How does a small protein grip a surface made largely of β-strands, where aromatic rings lie beside polar side chains and charged loops? It has to cover the greasy parts without stranding polar groups away from water. That is the problem posed by this site on a DUF1579 domain-containing protein from Geothrix.

Target sequence: MRRVLPLLLPVMLGAMSPADRTPEQRQFDFWVGDWEVRDAKGQRLGHNRVVALLDGAVLQEHWQGSQGGSGTSLNAYLPARKAWRQCWVDAKGGSLDLMGGLEGASMVLRGTTEGPKGRLLERITWTPLPDGRVRQLWEQSPDSGATWTVSFDGYYSRVKP

The starting binder, a 63-residue minibinder: DIKDGYDFEGMTKQEKIRYMFEKYAAAVREKAGDLYTREELEEFARLPLAHMFGPDALEELRR

Nothing here was measured: the structures are predictions, and every judgment about binding is inferred from them. Each mutant is built on the baseline, the best design so far, and compared with it. Mutated residues always belong to the binder.

What does Phe44→Met do? In the binder's second helix, Phe44 rests against target Pro116, Leu120 and Pro142, and its backbone hydrogen-bonds to target Gln140.

Result: The mutation is expected to enhance affinity, and this mutant becomes the baseline. Methionine keeps the same partners, so contacts alone do not explain the gain. Its flexible chain may fit this nonpolar patch better than a rigid ring.

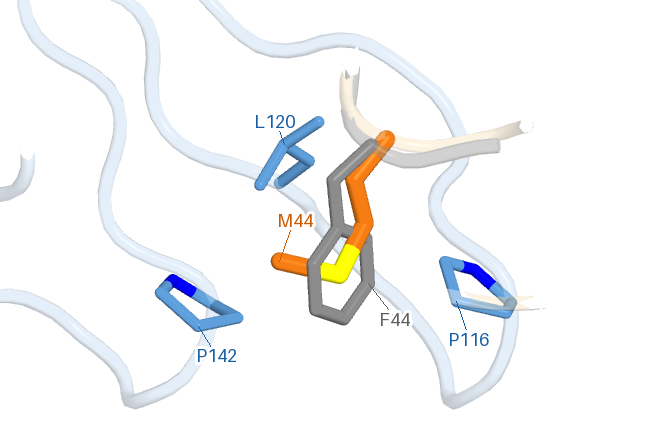
Phe44→Met beside Pro116, Leu120 and Pro142, with the old side chain gray, the new one orange and target residues blue. Dashes in these pictures mark polar contacts in a single prediction; the discussion ignores those that don't recur across predictions.

How does Glu9→Ser/Lys16→Tyr fare? Loop residue Glu9 only grazes target Gln43 and Arg44, while Lys16, in the first helix, lies against target Gln67.

Result: Predicted affinity is about the same, and the baseline stays. Ser9 finds no lasting partner, and Tyr16 takes over the Gln67 contact.

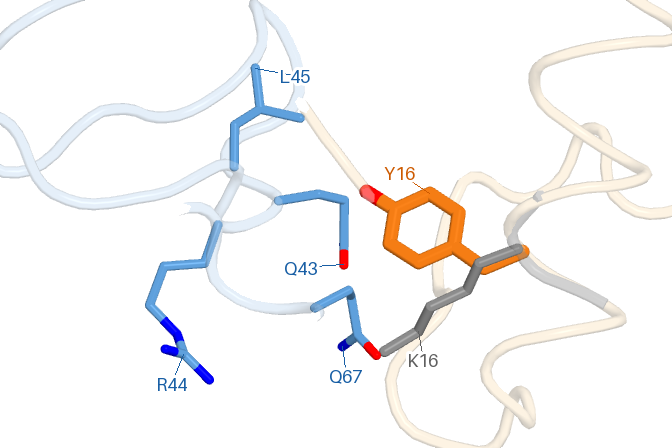
Lys16→Tyr with target Gln43, Arg44, Leu45 and Gln67.

What about Pro55→Met, at a loop position that touches target Lys92?

Result: The modelled interaction gets weaker. Met55 reaches target Asp90 as well as Lys92, but charged neighbors offer a nonpolar chain little, and the loop may miss proline's rigidity.

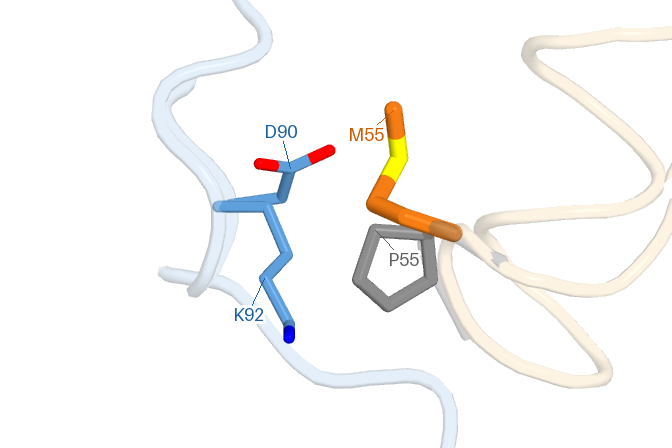
Pro55→Met with target Asp90 and Lys92.

What follows from Glu40→Tyr? This second-helix glutamate touches target Pro116 and forms a salt bridge with target Lys117.

Result: The change is expected to reduce affinity. Tyrosine spreads over target Gly115, Pro116, Lys117 and Pro142, but the salt bridge goes and binder Met44 loses Pro116. Broader packing apparently cannot repay those losses.

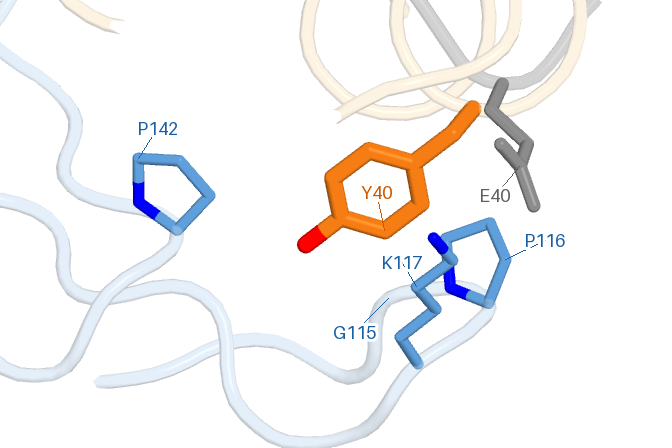
Glu40→Tyr with target Gly115, Pro116, Lys117 and Pro142.

How does the second helix take Leu47→Val/Phe53→Ile? Leu47 contacts target Trp138, and Phe53 contacts target Gln67.

Result: The modelled interaction gets much weaker, and the binder docks differently. Val47 has no stable contact, and Ile53 lands on target Leu78. Both new residues are smaller and β-branched, which helices tend to disfavor, but either could be responsible.

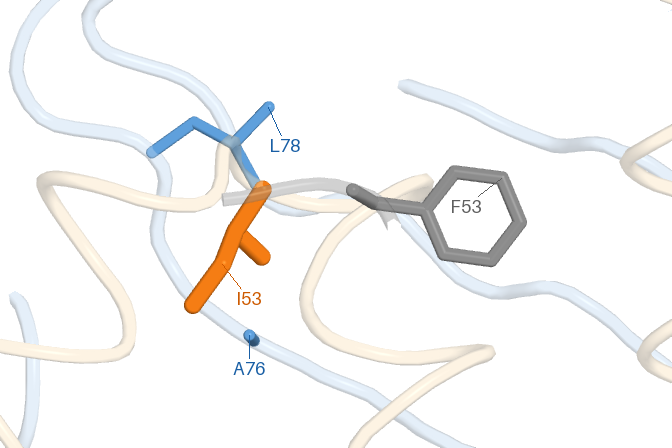
Phe53→Ile near target Ala76 and Leu78, with the old binder laid onto the new pose.

What happens with Met52→Tyr? Met52, in the second helix, leans on target Phe152 and shares a backbone hydrogen bond with target Gly69.

Result: Predicted affinity falls. The hydrogen bond survives, but tyrosine meets target Leu45 instead of Phe152, suggesting that the Phe152 contact is worth keeping.

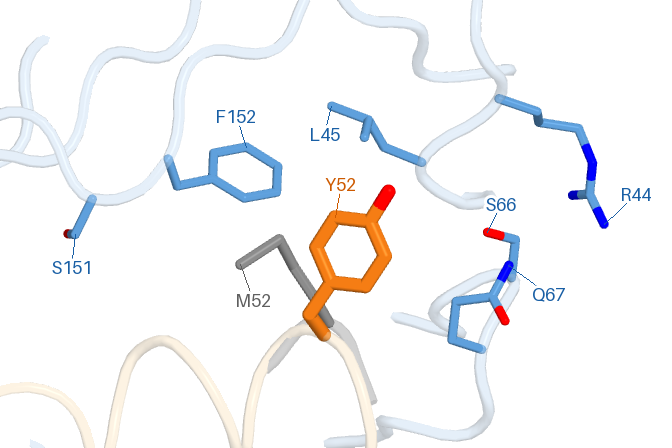
Met52→Tyr with target Leu45, Gln67 and Phe152.

What is the effect of Glu9→Arg/Leu47→Tyr? Glu9 skims target Gln43 and Arg44, and Leu47 sits on target Trp138.

Result: The modelled interaction is essentially unchanged, so neither mutation is kept. Arg9 has no regular partner. Tyr47 holds Trp138 and adds target Gly94 and Thr113, while binder Ile2 settles onto the target. There seems to be room for a ring at 47, though the pair brings no net benefit.

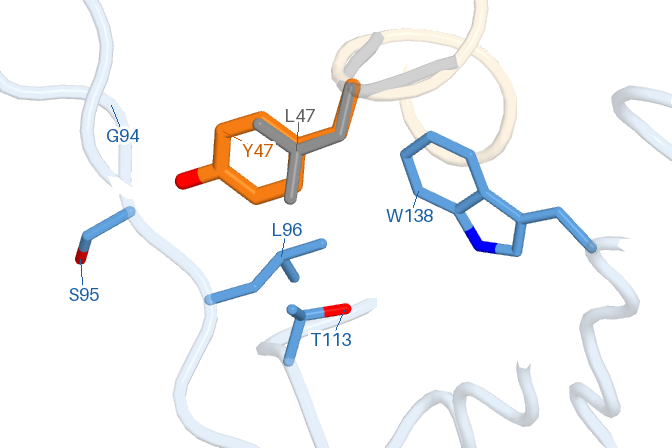
Leu47→Tyr with target Gly94, Thr113 and Trp138.

And His51→Met? From the second helix, His51 nestles among target Trp63, Trp88, Trp138 and Phe152, with a backbone hydrogen bond to Trp63.

Result: Expected affinity holds level, and the baseline stands. Methionine preserves all these contacts, so the aromatic cluster does not appear to need histidine's polar nitrogens.

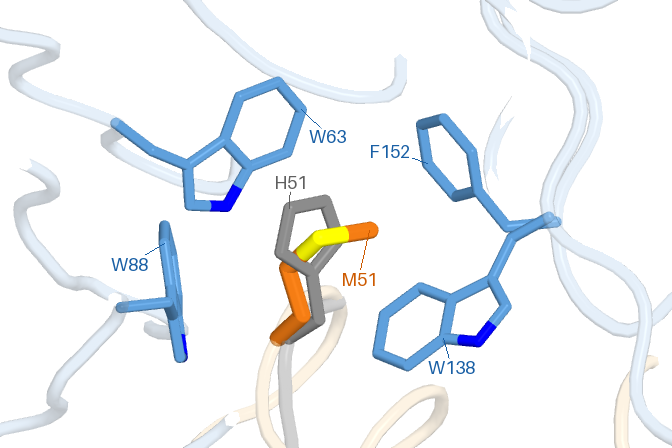
His51→Met among target Trp63, Trp88, Trp138 and Phe152.

What does Met44→Phe/His51→Arg bring? Met44 covers target Pro116, Leu120 and Pro142, and His51 occupies the aromatic cluster.

Result: The pair is expected to reduce affinity. Arg51 gains a salt bridge to target Glu61 and a hydrogen bond to target Gln136, but loses target Trp88. Burying a charge may be costly, yet the return to Phe44, which keeps methionine's contacts, could explain the decline by itself.

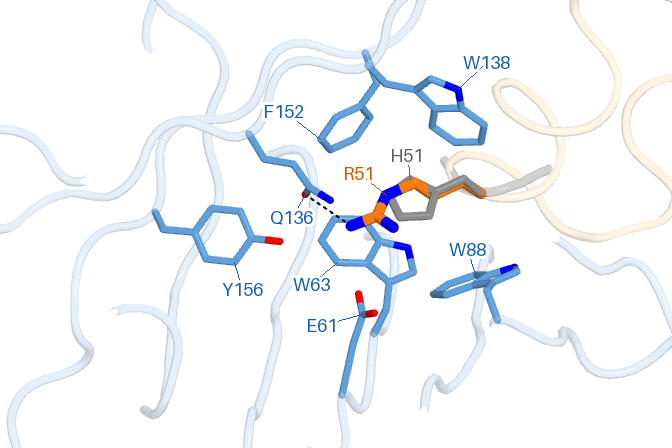
His51→Arg with target Glu61, Trp88, Gln136 and Trp138.

Where does Phe8→Met/Pro48→Gly lead? Loop residue Phe8 touches target Gln43, and Pro48, in the second helix, fits against target Trp138, Gln140 and Ser151.

Result: The modelled interaction gets far weaker, with no reliable placement of the binder. Glycine removes proline's packing surface and loosens the backbone, a plausible cause, although Met8 may contribute.

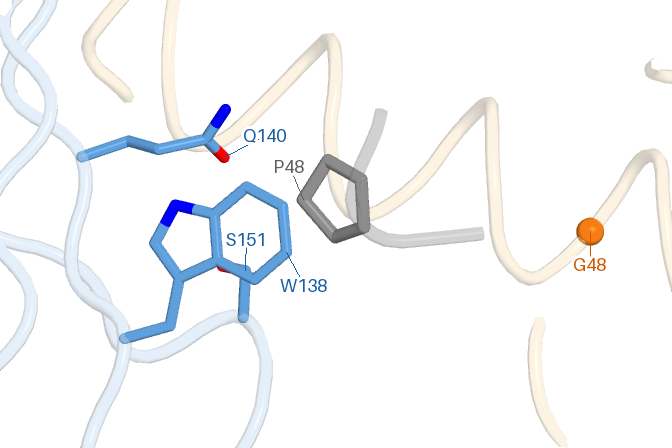
Pro48→Gly near target Trp138, Gln140 and Ser151, with the mutant laid onto the earlier pose.

What comes of Leu47→Phe/Pro48→Thr, which changes neighbors that both touch target Trp138?

Result: Expected affinity drops sharply, and the model cannot settle on a binding mode. Because a tyrosine ring was accommodated at 47, suspicion falls more on the loss of Pro48.

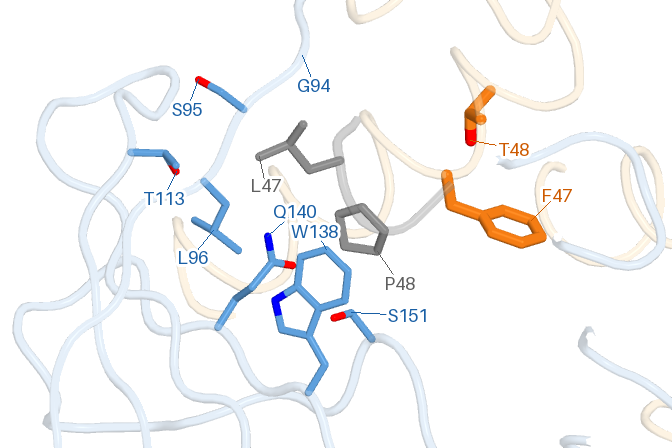
Leu47→Phe/Pro48→Thr near target Leu96, Trp138 and Gln140, with the mutant laid onto the earlier pose.

How does Lys16→Ser/Met44→Asp perform? Lys16 contacts target Gln67, and Met44 lies on the patch formed by target Pro116, Leu120 and Pro142.

Result: These mutations are expected to reduce affinity greatly. Ser16 hydrogen-bonds to Gln67, while Asp44 keeps Leu120 and its backbone bond but loses both prolines. A short, charged side chain on a greasy patch is the likelier cause.

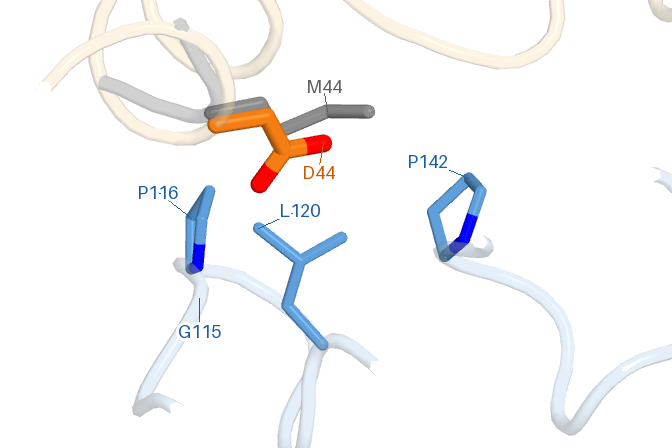
Met44→Asp with target Pro116, Leu120 and Pro142.

What about Pro48→Tyr/Phe53→His? Pro48 meets target Trp138, Gln140 and Ser151, and Phe53 meets target Gln67.

Result: The modelled interaction becomes much weaker, and no trustworthy complex emerges. Tyrosine may be too bulky for proline's place. Every mutant lacking Pro48 has lost its defined pose, though each carries a second mutation.

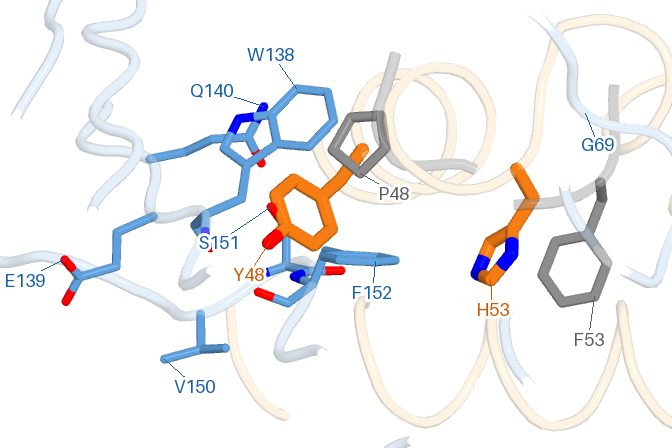
Pro48→Tyr/Phe53→His near target Gly69, Trp138 and Gln140, with the mutant laid onto the earlier pose.

What does Phe8→Tyr/Tyr24→Phe do? Phe8 touches target Gln43. Tyr24, in the first helix, lies on target Thr149 and Ser151 and hydrogen-bonds to target Gln140.

Result: Predicted affinity hardly moves, and the baseline is retained. Both rings keep their packing, while the Gln140 bond disappears and binder Glu9 gains one to target Arg44's backbone. The rings may matter more than the hydroxyls.

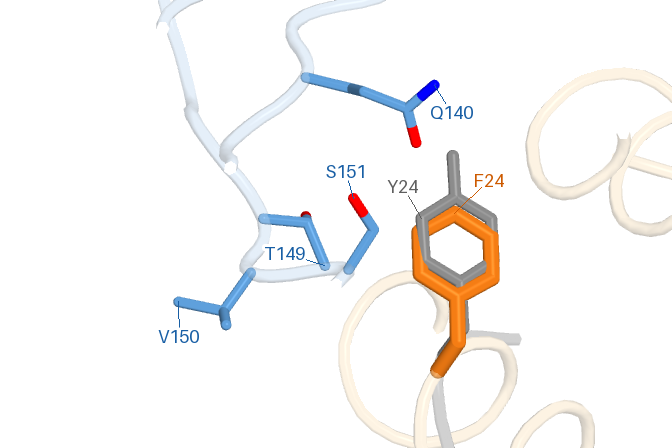
Tyr24→Phe with target Gln140, Thr149 and Ser151.

How does Phe8→Leu/Met44→Leu compare? Phe8 rests on target Gln43, and Met44 on target Pro116, Leu120 and Pro142.

Result: A large loss of affinity is predicted. Leu44 retains methionine's partners, whereas Leu8 lets go of Gln43. That hints at a need for a ring at 8, but leucine's branched shape could also fit poorly at 44.

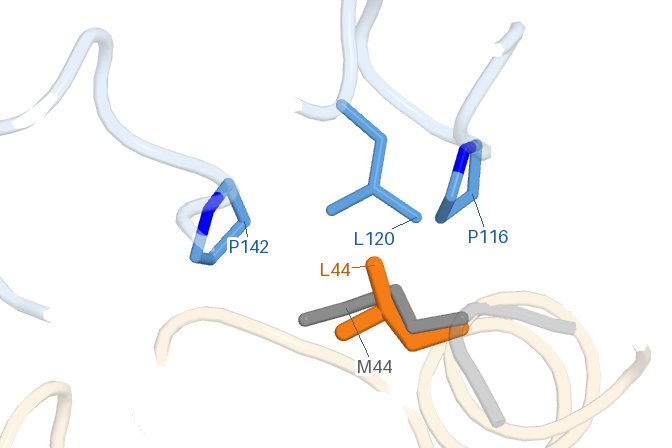
Met44→Leu with target Pro116, Leu120 and Pro142.

What happens with Ala32→His/His51→Phe? Ala32, in the first helix, has no persistent target contact, while His51 sits among target Trp63, Trp88, Trp138 and Phe152.

Result: The modelled interaction gets stronger, and both mutations enter the baseline. His32 reaches target Asp143 and hydrogen-bonds to target Thr147, and Phe51 keeps histidine's contacts. The added polar contact, a nonpolar ring among aromatics, or both could account for the gain.

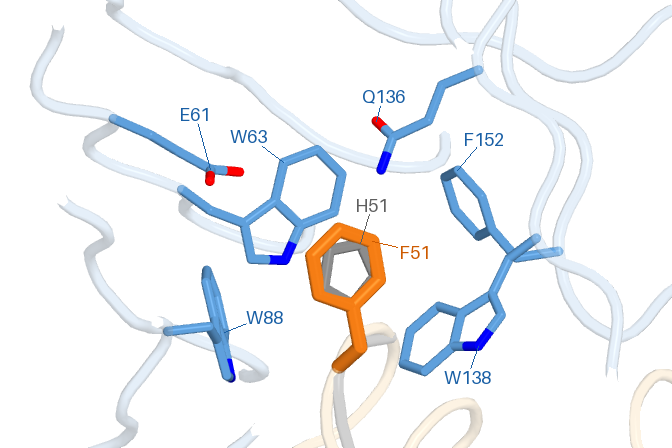
His51→Phe among target Trp63, Trp88, Trp138 and Phe152.

What is the effect of Lys3→Ser/Lys13→Phe? Lys3, in the N-terminal loop, has no fixed partner, and Lys13, in the first helix, hydrogen-bonds to the backbone of target Gln67.

Result: The pair is expected to enhance affinity and is carried forward. Ser3 hydrogen-bonds to target Asp153, Phe13 lies against Gln67, and binder Ile2 beds onto target Val150, Ser151 and Phe152. Anchoring the N-terminus may help, but the two mutations' shares cannot be separated.

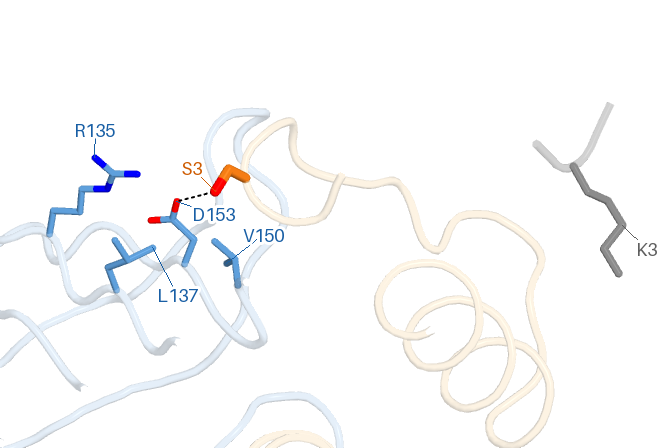
Lys3→Ser near target Arg135, Val150 and Asp153, with the old binder laid onto the new pose.

What does Tyr6→Phe change? This loop tyrosine contacts target Asp39, Gln43 and Leu45, with a backbone hydrogen bond to Asp39.

Result: The modelled interaction gets weaker. Phe6 merely brushes Gln43, and binder Ile2 loses its contacts. Only a hydroxyl is removed, so it may help position the whole N-terminal segment.

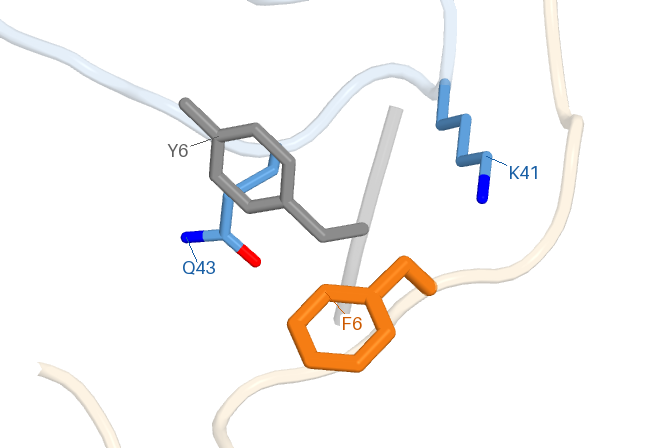
Tyr6→Phe near target Lys41 and Gln43, with the old binder laid onto the new pose.

How does Met52→Ala fare, at the position that touches target Phe152 and bonds through its backbone to target Gly69?

Result: The mutation is expected to reduce affinity. The backbone bond remains, but alanine falls short of Phe152, and binder Ile2 comes away too. As with tyrosine here, losing Phe152 is the likely cost.

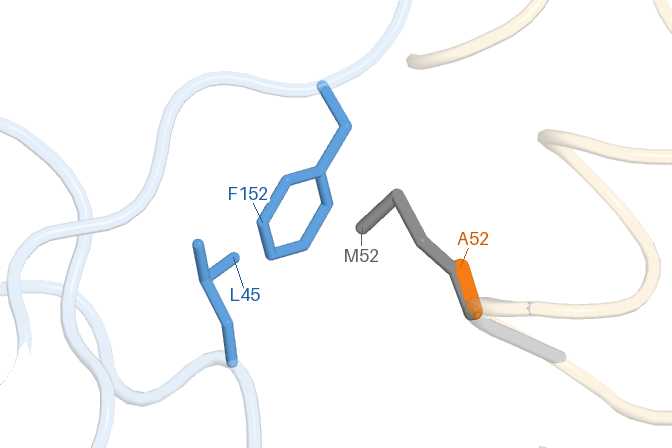
Met52→Ala with target Leu45 and Phe152.

The best design overall carries Lys3→Ser/Lys13→Phe/Ala32→His/Phe44→Met/His51→Phe. Its interface is confidently modelled, and its predicted binding is far stronger than that of the starting binder.

Final sequence: DISDGYDFEGMTFQEKIRYMFEKYAAAVREKHGDLYTREELEEMARLPLAFMFGPDALEELRR

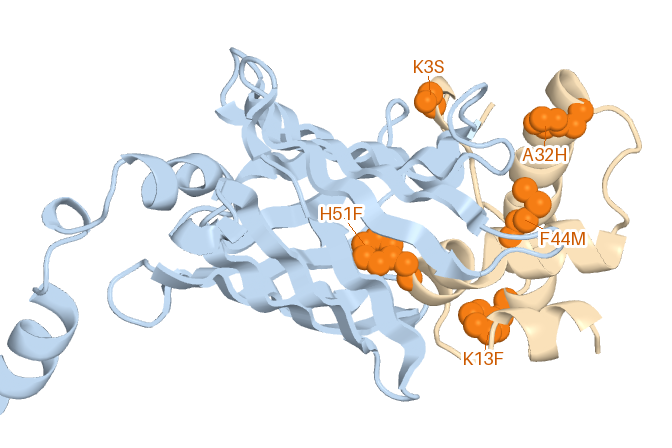
The final complex, with the target pale blue, the binder pale orange and the side chains that differ from the start as orange spheres.

So what does this target want? The predictions favor a largely nonpolar core on the binder's second helix: methionine at 44 over target Pro116, Leu120 and Pro142; compact proline at 48 and leucine or tyrosine at 47 against target Trp138; an uncharged residue at 51 in the aromatic cluster, phenylalanine in the best design; and methionine at 52 reaching target Phe152.

Around that core they favor Glu40 paired with target Lys117, Tyr6 beside target Asp39, Pro55 in the loop, and probably rings at 8, 24 and 53. His32, Ser3 and Phe13 extend the rim, though each arrived with another mutation. Positions 9 and 16 appear tolerant.

The predictions argue against replacing Pro48, putting charge at 44 or perhaps 51, giving up the Phe152 contact at 52, and trading a salt bridge for bulk. Touching more of the target does not by itself strengthen the modelled interaction.